# Designing a minibinder against a DUF6916 domain-containing protein

The target was a DUF6916 domain-containing protein from Pleioneaceae.

Target sequence: MEKFNYQTLKSMQGEKLTLKNSDDTQVELTVDEISTTQAHDDKREAFSVLLSGDKETPLAQGTYQINHQSFGEVSLFMSPNSETEYEIIINRELQE

Starting minibinder sequence: MKEKILEILIELLEIFYEGSDEDEKIYERFKKKLEYVVENAKSPDDFVPVVFEMLFIMGLDPEEFKEEIKEKLEEVEKLWNLEQ

This is the structural model for those sequences.
């Protein structure tokens, strides 16, 4: 979870993530955009990761295992904005 | 009837938005998210995580809104059950 942060995801725009749902089906989504909120500052990471997928394989909202070499493996809730766009929301305090 | 459910959820989004400092782009993105989620929901339980996502992205404390949340989600559940 610590490596799943704003700087890491920002550096990954255009890269693909691997997601696995409760059925162990694996899907790749592309990191499209990292969108910060007003709460995002030196003491708090507050951002959305916007992901894109295949129109032929729409994903339901839920908690997914998400993998990439940059952050390893995390379990996070993801909700759809459309058949092809998904959102993961981070809002947490930073140390220092 | 999904239109009424969407209307109720948008009312909740507006209450959260008014209580936050977030800009219109986040409001509009979540309004579109609600439209999609309502269209594809399989039970009223599907709306609970999205309501908490709205609070989470806007940096709001669920305790401050728990009565509004309970009221609106109960209303949504009643409407959902009438559509059976």
């Amino acid at each position: 979870m610590e490596k799943f942060n704003y700087q890491t995801l920002k550096s990954m725009q255009g890269e693909k993530l691997t997601l696995k749902n409760s059925d162990d089906t694996q899907v790749e989504l592309t990191v499209d955009e990292i969108s910060t909120t007003q709460a995002h500052d030196d003491k708090r990471e507050a951002f959305s990761v916007l992901l894109s997928g295949d129109k032929e394989t729409p994903l339901a909202q839920g908690t997914y295992q998400i993998n990439h070499q940059s952050f390893g493996e995390v379990s996070l809730f993801m909700s759809p904005n459309s058949e092809t766009e998904y959102e993961i929301i981070i809002n947490r305090e930073l140390q220092e | 009837m999904k239109e009424k459910i969407l209307e109720i959820l948008i009312e909740l989004l507006e209450i959260f938005y008014e209580g936050s400092d977030e800009d219109e782009k986040i409001y509009e993105r979540f309004k579109k998210k609600l439209e999609y989620v309502v269209e594809n929901a399989k039970s009223p339980d599907d709306f609970v995580p999205v309501v908490f996502e709205m609070l989470f992205i806007m940096g709001l404390d669920p305790e401050e809104f728990k009565e509004e949340i309970k009221e609106k989600l109960e209303e949504v559940e009643k409407l959902w059950n009438l559509e059976q």

All structures and changes in binding described here were predicted by computation, and none was measured.

## Helices 2 and 3 against the target's strands

The first round changed the binder from F to Y at position 30 and from K to L at position 33. F30 had packed on the target's I89, while K33 had hydrogen-bonded to its S79 and N81 and formed a salt bridge with its E87. The result was a large predicted loss, and the variant could not be placed reliably on the target. Leucine can form none of lysine's polar bonds, a plausible cause, although the substitutions were not separated.

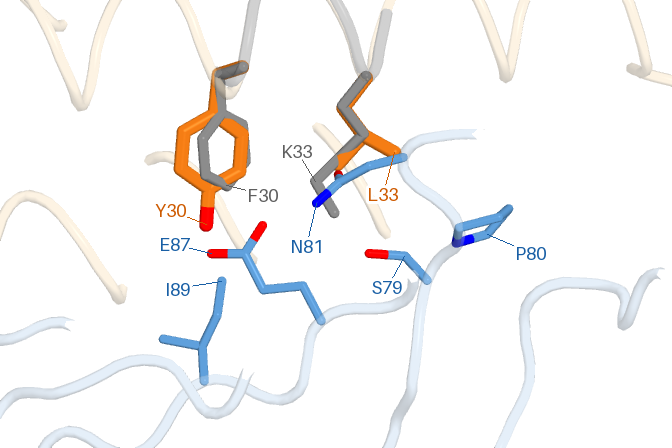
K to L at position 33 and F to Y at position 30, overlaid on the earlier design's pose near target S79, N81, E87 and I89, with old side chains gray, new ones orange and target residues blue. Only one of the repeated predictions is pictured each time, with dashes for its possible hydrogen bonds; only those that persist from model to model count as bonds in the text.

The starting design remained the template, the best design so far. Round 2 combined K to S at position 33 with I to L at position 57, where isoleucine had rested against target T37 and I89. The pair was predicted to be strongly deleterious, again leaving the binding mode uncertain. Serine is probably too short to replace lysine, but leucine's different branching may also have mattered.

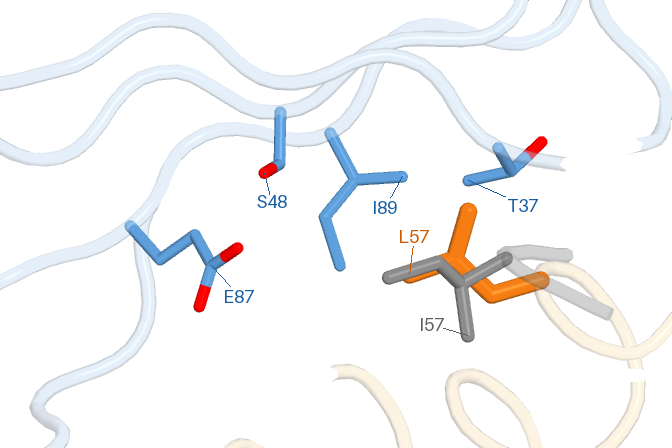
I to L at position 57, with target T37, S48, E87 and I89.

Round 3 introduced V to I at position 50 and E to Y at position 53. V50 had only grazed target Q61, whereas E53 had packed on target F77 and I89 and hydrogen-bonded to S79. This variant was predicted to bind worse. I50 remained marginal, and Y53 kept F77 but exchanged the other contacts for a hydrogen bond to the I89 backbone. Binder E22 also lost hold of target T37 and Q38, so the ring may have shifted the fit.

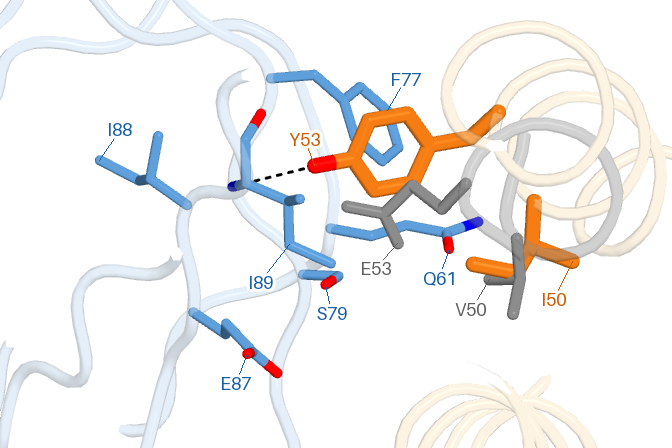
E to Y at position 53 and V to I at position 50, with target Q61, F77, S79 and I89.

In round 4, F to Y at position 30 returned alongside Y to R at position 36, whose tyrosine had covered the target loop from P80 to E83. The combination was predicted to be neutral, and the template was kept. Y30 traded packing on target I89 for a hydrogen bond to E87, while R36 touched only P80 and S82. This tolerance of Y30 pointed to L33 as the likelier problem in round 1.

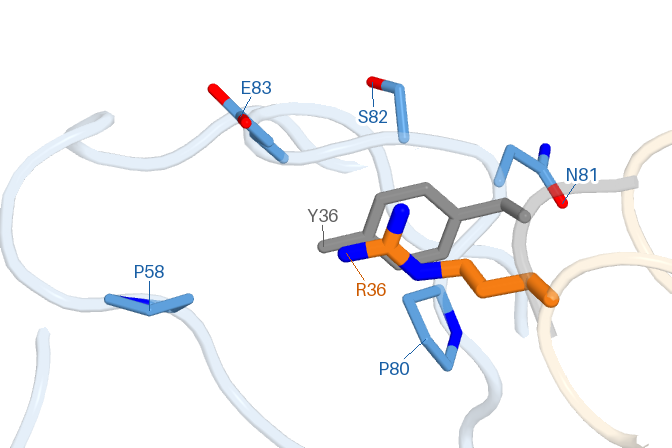
Y to R at position 36, with target P80, N81, S82 and E83.

Round 5 paired F to Y at position 30 with E to G at position 53, removing the side chain that had lain across target F77 and I89. The substitutions were predicted to impair binding. Y30 again bonded to target E87, but G53 hardly reached I89. Glycine probably left hydrophobic surface uncovered and may have loosened helix 3.

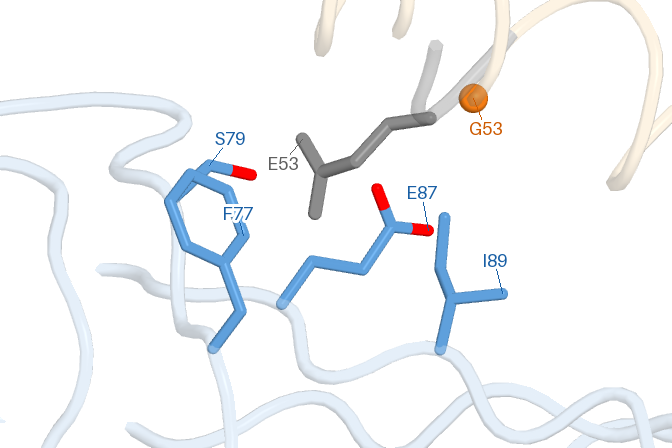
E to G at position 53, with target F77, S79, E87 and I89.

Round 6 made the substitutions E to H at position 22 and R to H at position 29. E22 had packed on target T37 and Q38 and bonded to the Q38 backbone. R29 had bonded to target S48, packed on L50 and formed a salt bridge with E87. A predicted loss followed. H22 only brushed Q38, and H29 contacted E87 without a salt bridge. The shorter, mostly uncharged histidines apparently lacked the reach or charge these sites needed.

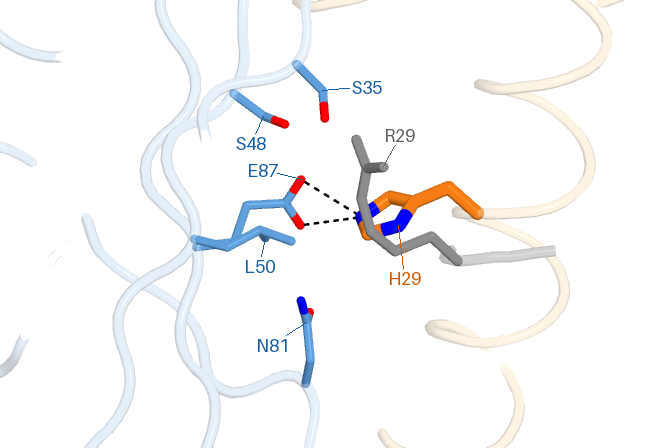
R to H at position 29, with target S48, L50 and E87.

## The I89 strand and its surroundings

Round 7 tested F to K at position 56 alone. The phenylalanine had packed on target I89 and N91, with its backbone hydrogen-bonded to N91. The substitution was predicted to be beneficial, and the variant became the template. K56 kept that backbone bond, packed on I89 and I90, and added a hydrogen bond to the I89 backbone. Lysine likely suited this strand because its aliphatic stem can pack while its amine reaches a carbonyl. Elsewhere, binder K32 gained contacts with target N81 and E85, while binder E53 lost its bond to S79.

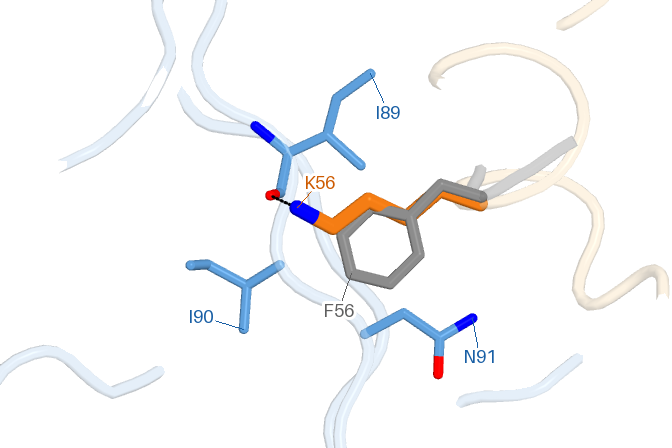
F to K at position 56, with target I89, I90 and N91.

Round 8 isolated K to S at position 33, replacing the lysine that linked target S79, N81 and E87. The variant was predicted to bind much worse. S33 bonded to N81 and the P80 backbone but reached neither S79 nor E87. Nearby hydrogen bonds apparently could not replace lysine's wider network.

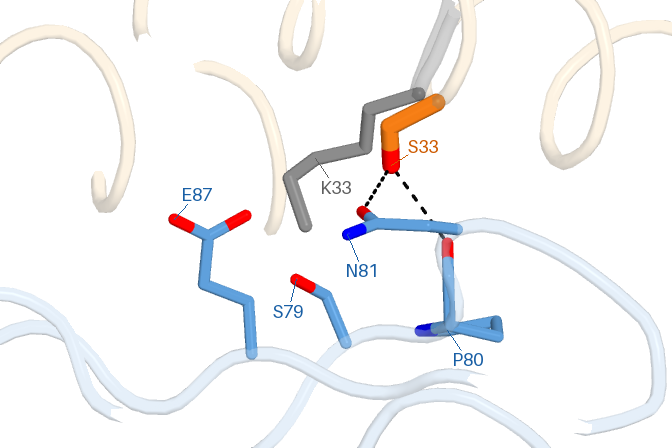
K to S at position 33, with target S79, P80, N81 and E87.

Round 9 brought K to R at position 4, which had no stable target contact, and I to Y at position 57, which had packed on target T37 and I89. The pair gave a predicted gain and was carried forward. R4 stayed off the interface, while Y57 added packing on target S48 and a hydrogen bond from its own backbone to T37. The larger ring probably filled this site better, although its contribution was not isolated.

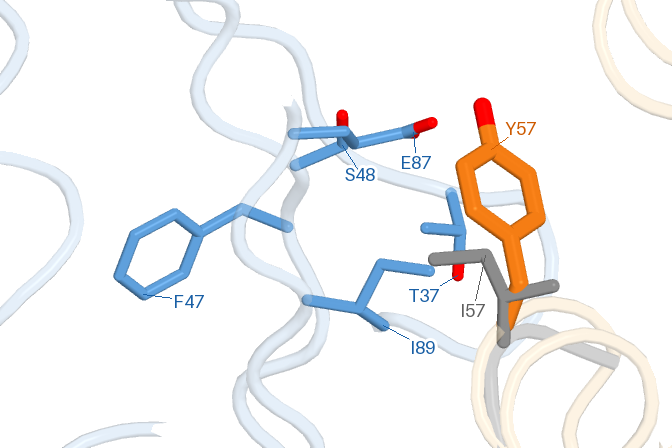
I to Y at position 57, with target T37, S48 and I89.

## The flank around Q61 and the P80 loop

In round 10, the substitution was V to M at position 37, where valine had lightly touched target Q61. It was predicted to impair binding severely. M37 packed on target Q61 and P80, but binder Y57 lost its backbone bond to T37 and binder K56 its packing on N91. The longer side chain may have levered the binder out of its preferred position.

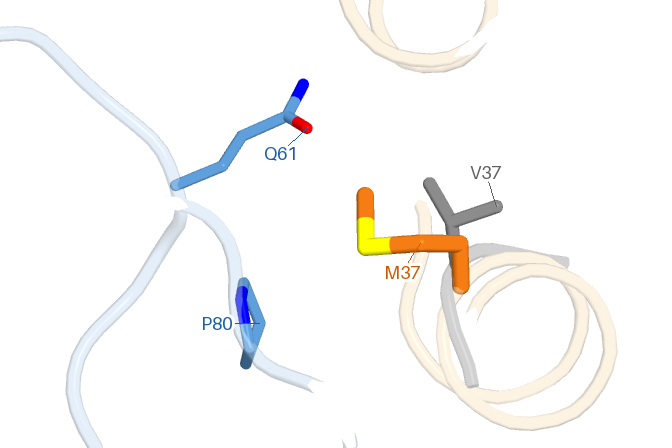
V to M at position 37, with target Q61 and P80.

Round 11 joined K to R at position 33, the partner of target S79, N81 and E87, with M to L at position 58, which had skimmed target A39. The predicted loss was large. R33 kept the N81 bond and E87 salt bridge but lost S79, and L58 made no lasting contact. Positive charge alone seemed insufficient, perhaps because arginine's broad tip fitted poorly, though L58 could have contributed.

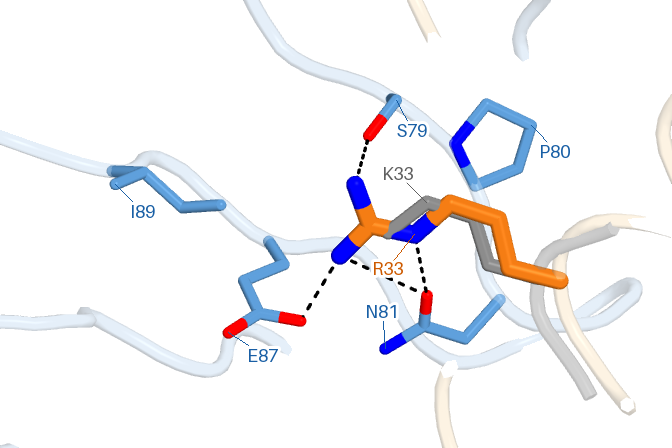
K to R at position 33, with target S79, N81 and E87.

Round 12 made the same exchange one residue earlier, K to R at position 32, where lysine had packed on target N81. This was predicted to leave binding essentially unchanged and was not adopted. R32 formed a salt bridge with target E85 instead, probably an even trade at this peripheral site.

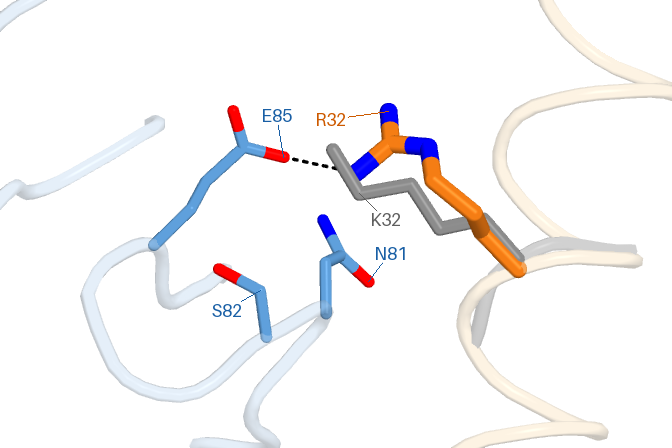
K to R at position 32, with target N81, S82 and E85.

## The Q38 loop and other binder positions

Round 13 combined D to G at position 21 with Y to F at position 57. D21 had packed on target Q38, and Y57 on target T37, S48 and I89. The pair was predicted to be deleterious. G21 bonded to Q38 through its backbone, while F57 kept tyrosine's packing and added target F47 but lost the backbone bond to T37. Removing the hydroxyl may have repositioned the residue, though the glycine's role was unresolved.

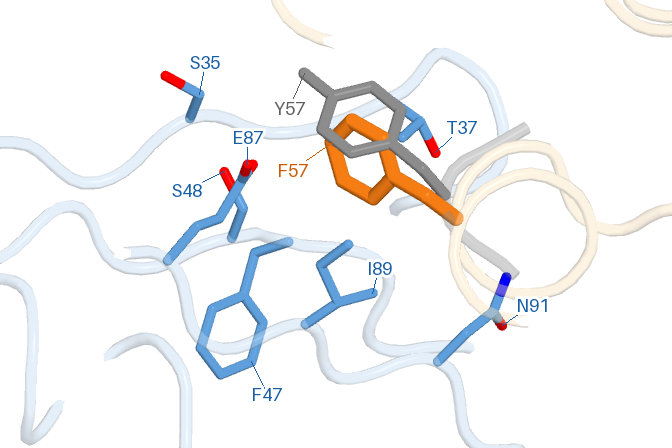
Y to F at position 57, with target T37, F47, S48 and I89.

Round 14 examined E to F at position 14, a helix 1 residue with no persistent target contact. The variant was predicted to bind worse. F14 did not engage the target either, so the contacts offered no explanation.

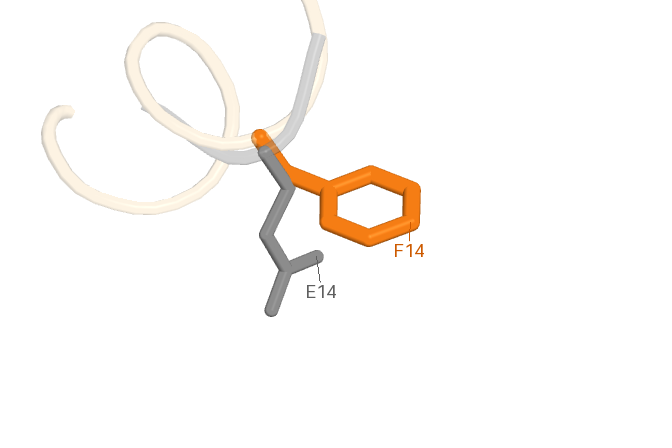
E to F at position 14, with no target residue close enough to be drawn.

Round 15 introduced E to G at position 22 and R to Q at position 29. E22 had held target Q38, and R29 had contacted target L50 and E87. Together they were predicted to impair binding. G22 scarcely met Q38, and Q29 hydrogen-bonded to target E85 instead of its former partners. As in round 6, losing the Q38 bond, the E87 salt bridge or both was the likely cause.

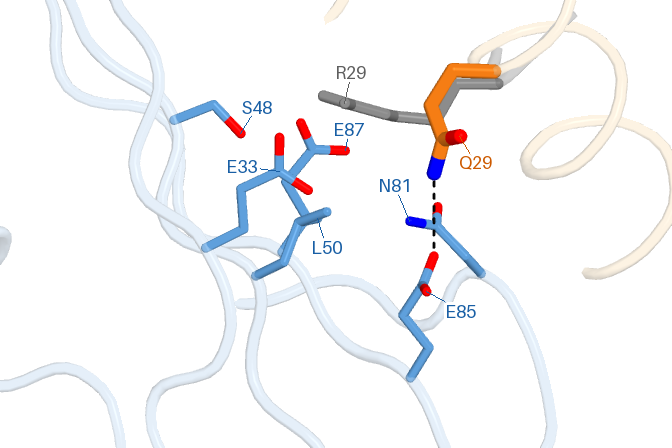
R to Q at position 29, with target L50, E85 and E87.

Round 16 revisited D to G at position 21, the residue resting on target Q38, now with D to P at position 23, which had no regular contact. These substitutions were predicted to improve binding and entered the template. G21 touched Q38 only faintly and P23 made no stable contact, but binder R29 regained a hydrogen bond to target S48 that had been lost in round 9. Glycine and proline may have favored a suitable loop shape, and removing two acidic residues may have eased repulsion from the acidic target.

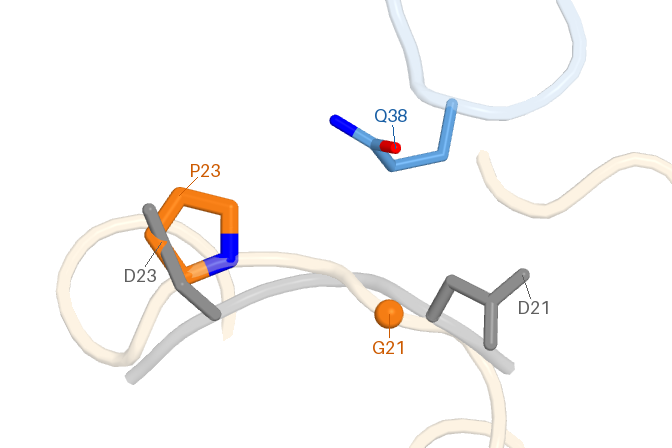
D to G at position 21 and D to P at position 23, with target Q38.

Round 17 tried E to P at position 53, where glutamate still packed on target F77 and I89. The substitution was predicted to be highly deleterious. P53 touched F77 alone, and binder R29 lost its bond to target S48. Proline probably distorted helix 3 and, like tyrosine and glycine, failed to pack on both hydrophobic residues.

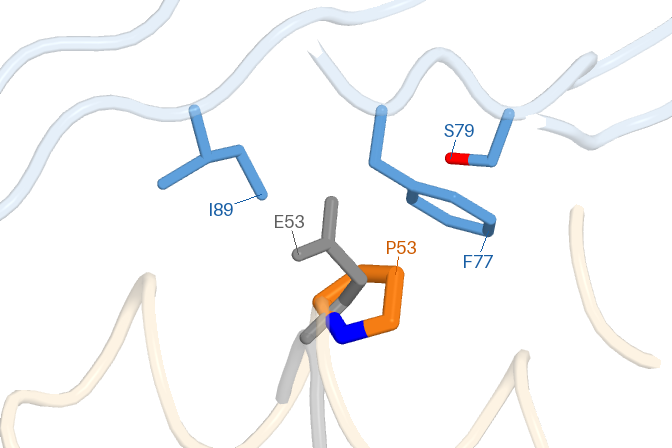
E to P at position 53, with target F77, S79 and I89.

## The interface as a whole

The best design was the template from round 16, predicted to bind far better than the starting design, with a confidently modelled interface. It carried K to R at position 4, D to G at position 21, D to P at position 23, F to K at position 56 and I to Y at position 57.

Final sequence: MKERILEILIELLEIFYEGSGEPEKIYERFKKKLEYVVENAKSPDDFVPVVFEMLKYMGLDPEEFKEEIKEKLEEVEKLWNLEQ

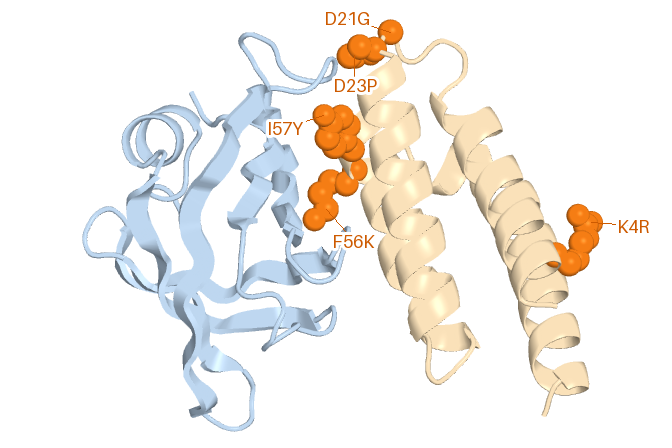
The whole final complex, with the target pale blue, the binder pale orange and side chains that differ from the start as orange spheres.

On binder helix 2, the predictions favored long, basic side chains facing target E87: arginine at position 29 and, specifically, lysine at position 33, which also bonded to S79 and N81. Binder F30 and Y36 packed on target I89 and the P80 loop, although their joint replacement was tolerated, as was arginine at position 32.

On helix 3, they favored glutamate at position 53 spanning target F77 and I89, lysine at position 56 bonding to the strand backbone, and tyrosine at position 57 among T37, S48 and I89. Binder D46 and P49 contacted target Q61 and F77 but were never varied. In the loop, the preferred arrangement was binder E22 holding target Q38, flanked by glycine and proline.

The predictions argued against replacing binder K33 or E53, removing R29 and E22 together, enlarging V37 to methionine, or placing phenylalanine at position 14. Added contacts were not favored when they came at the expense of the established polar bonds.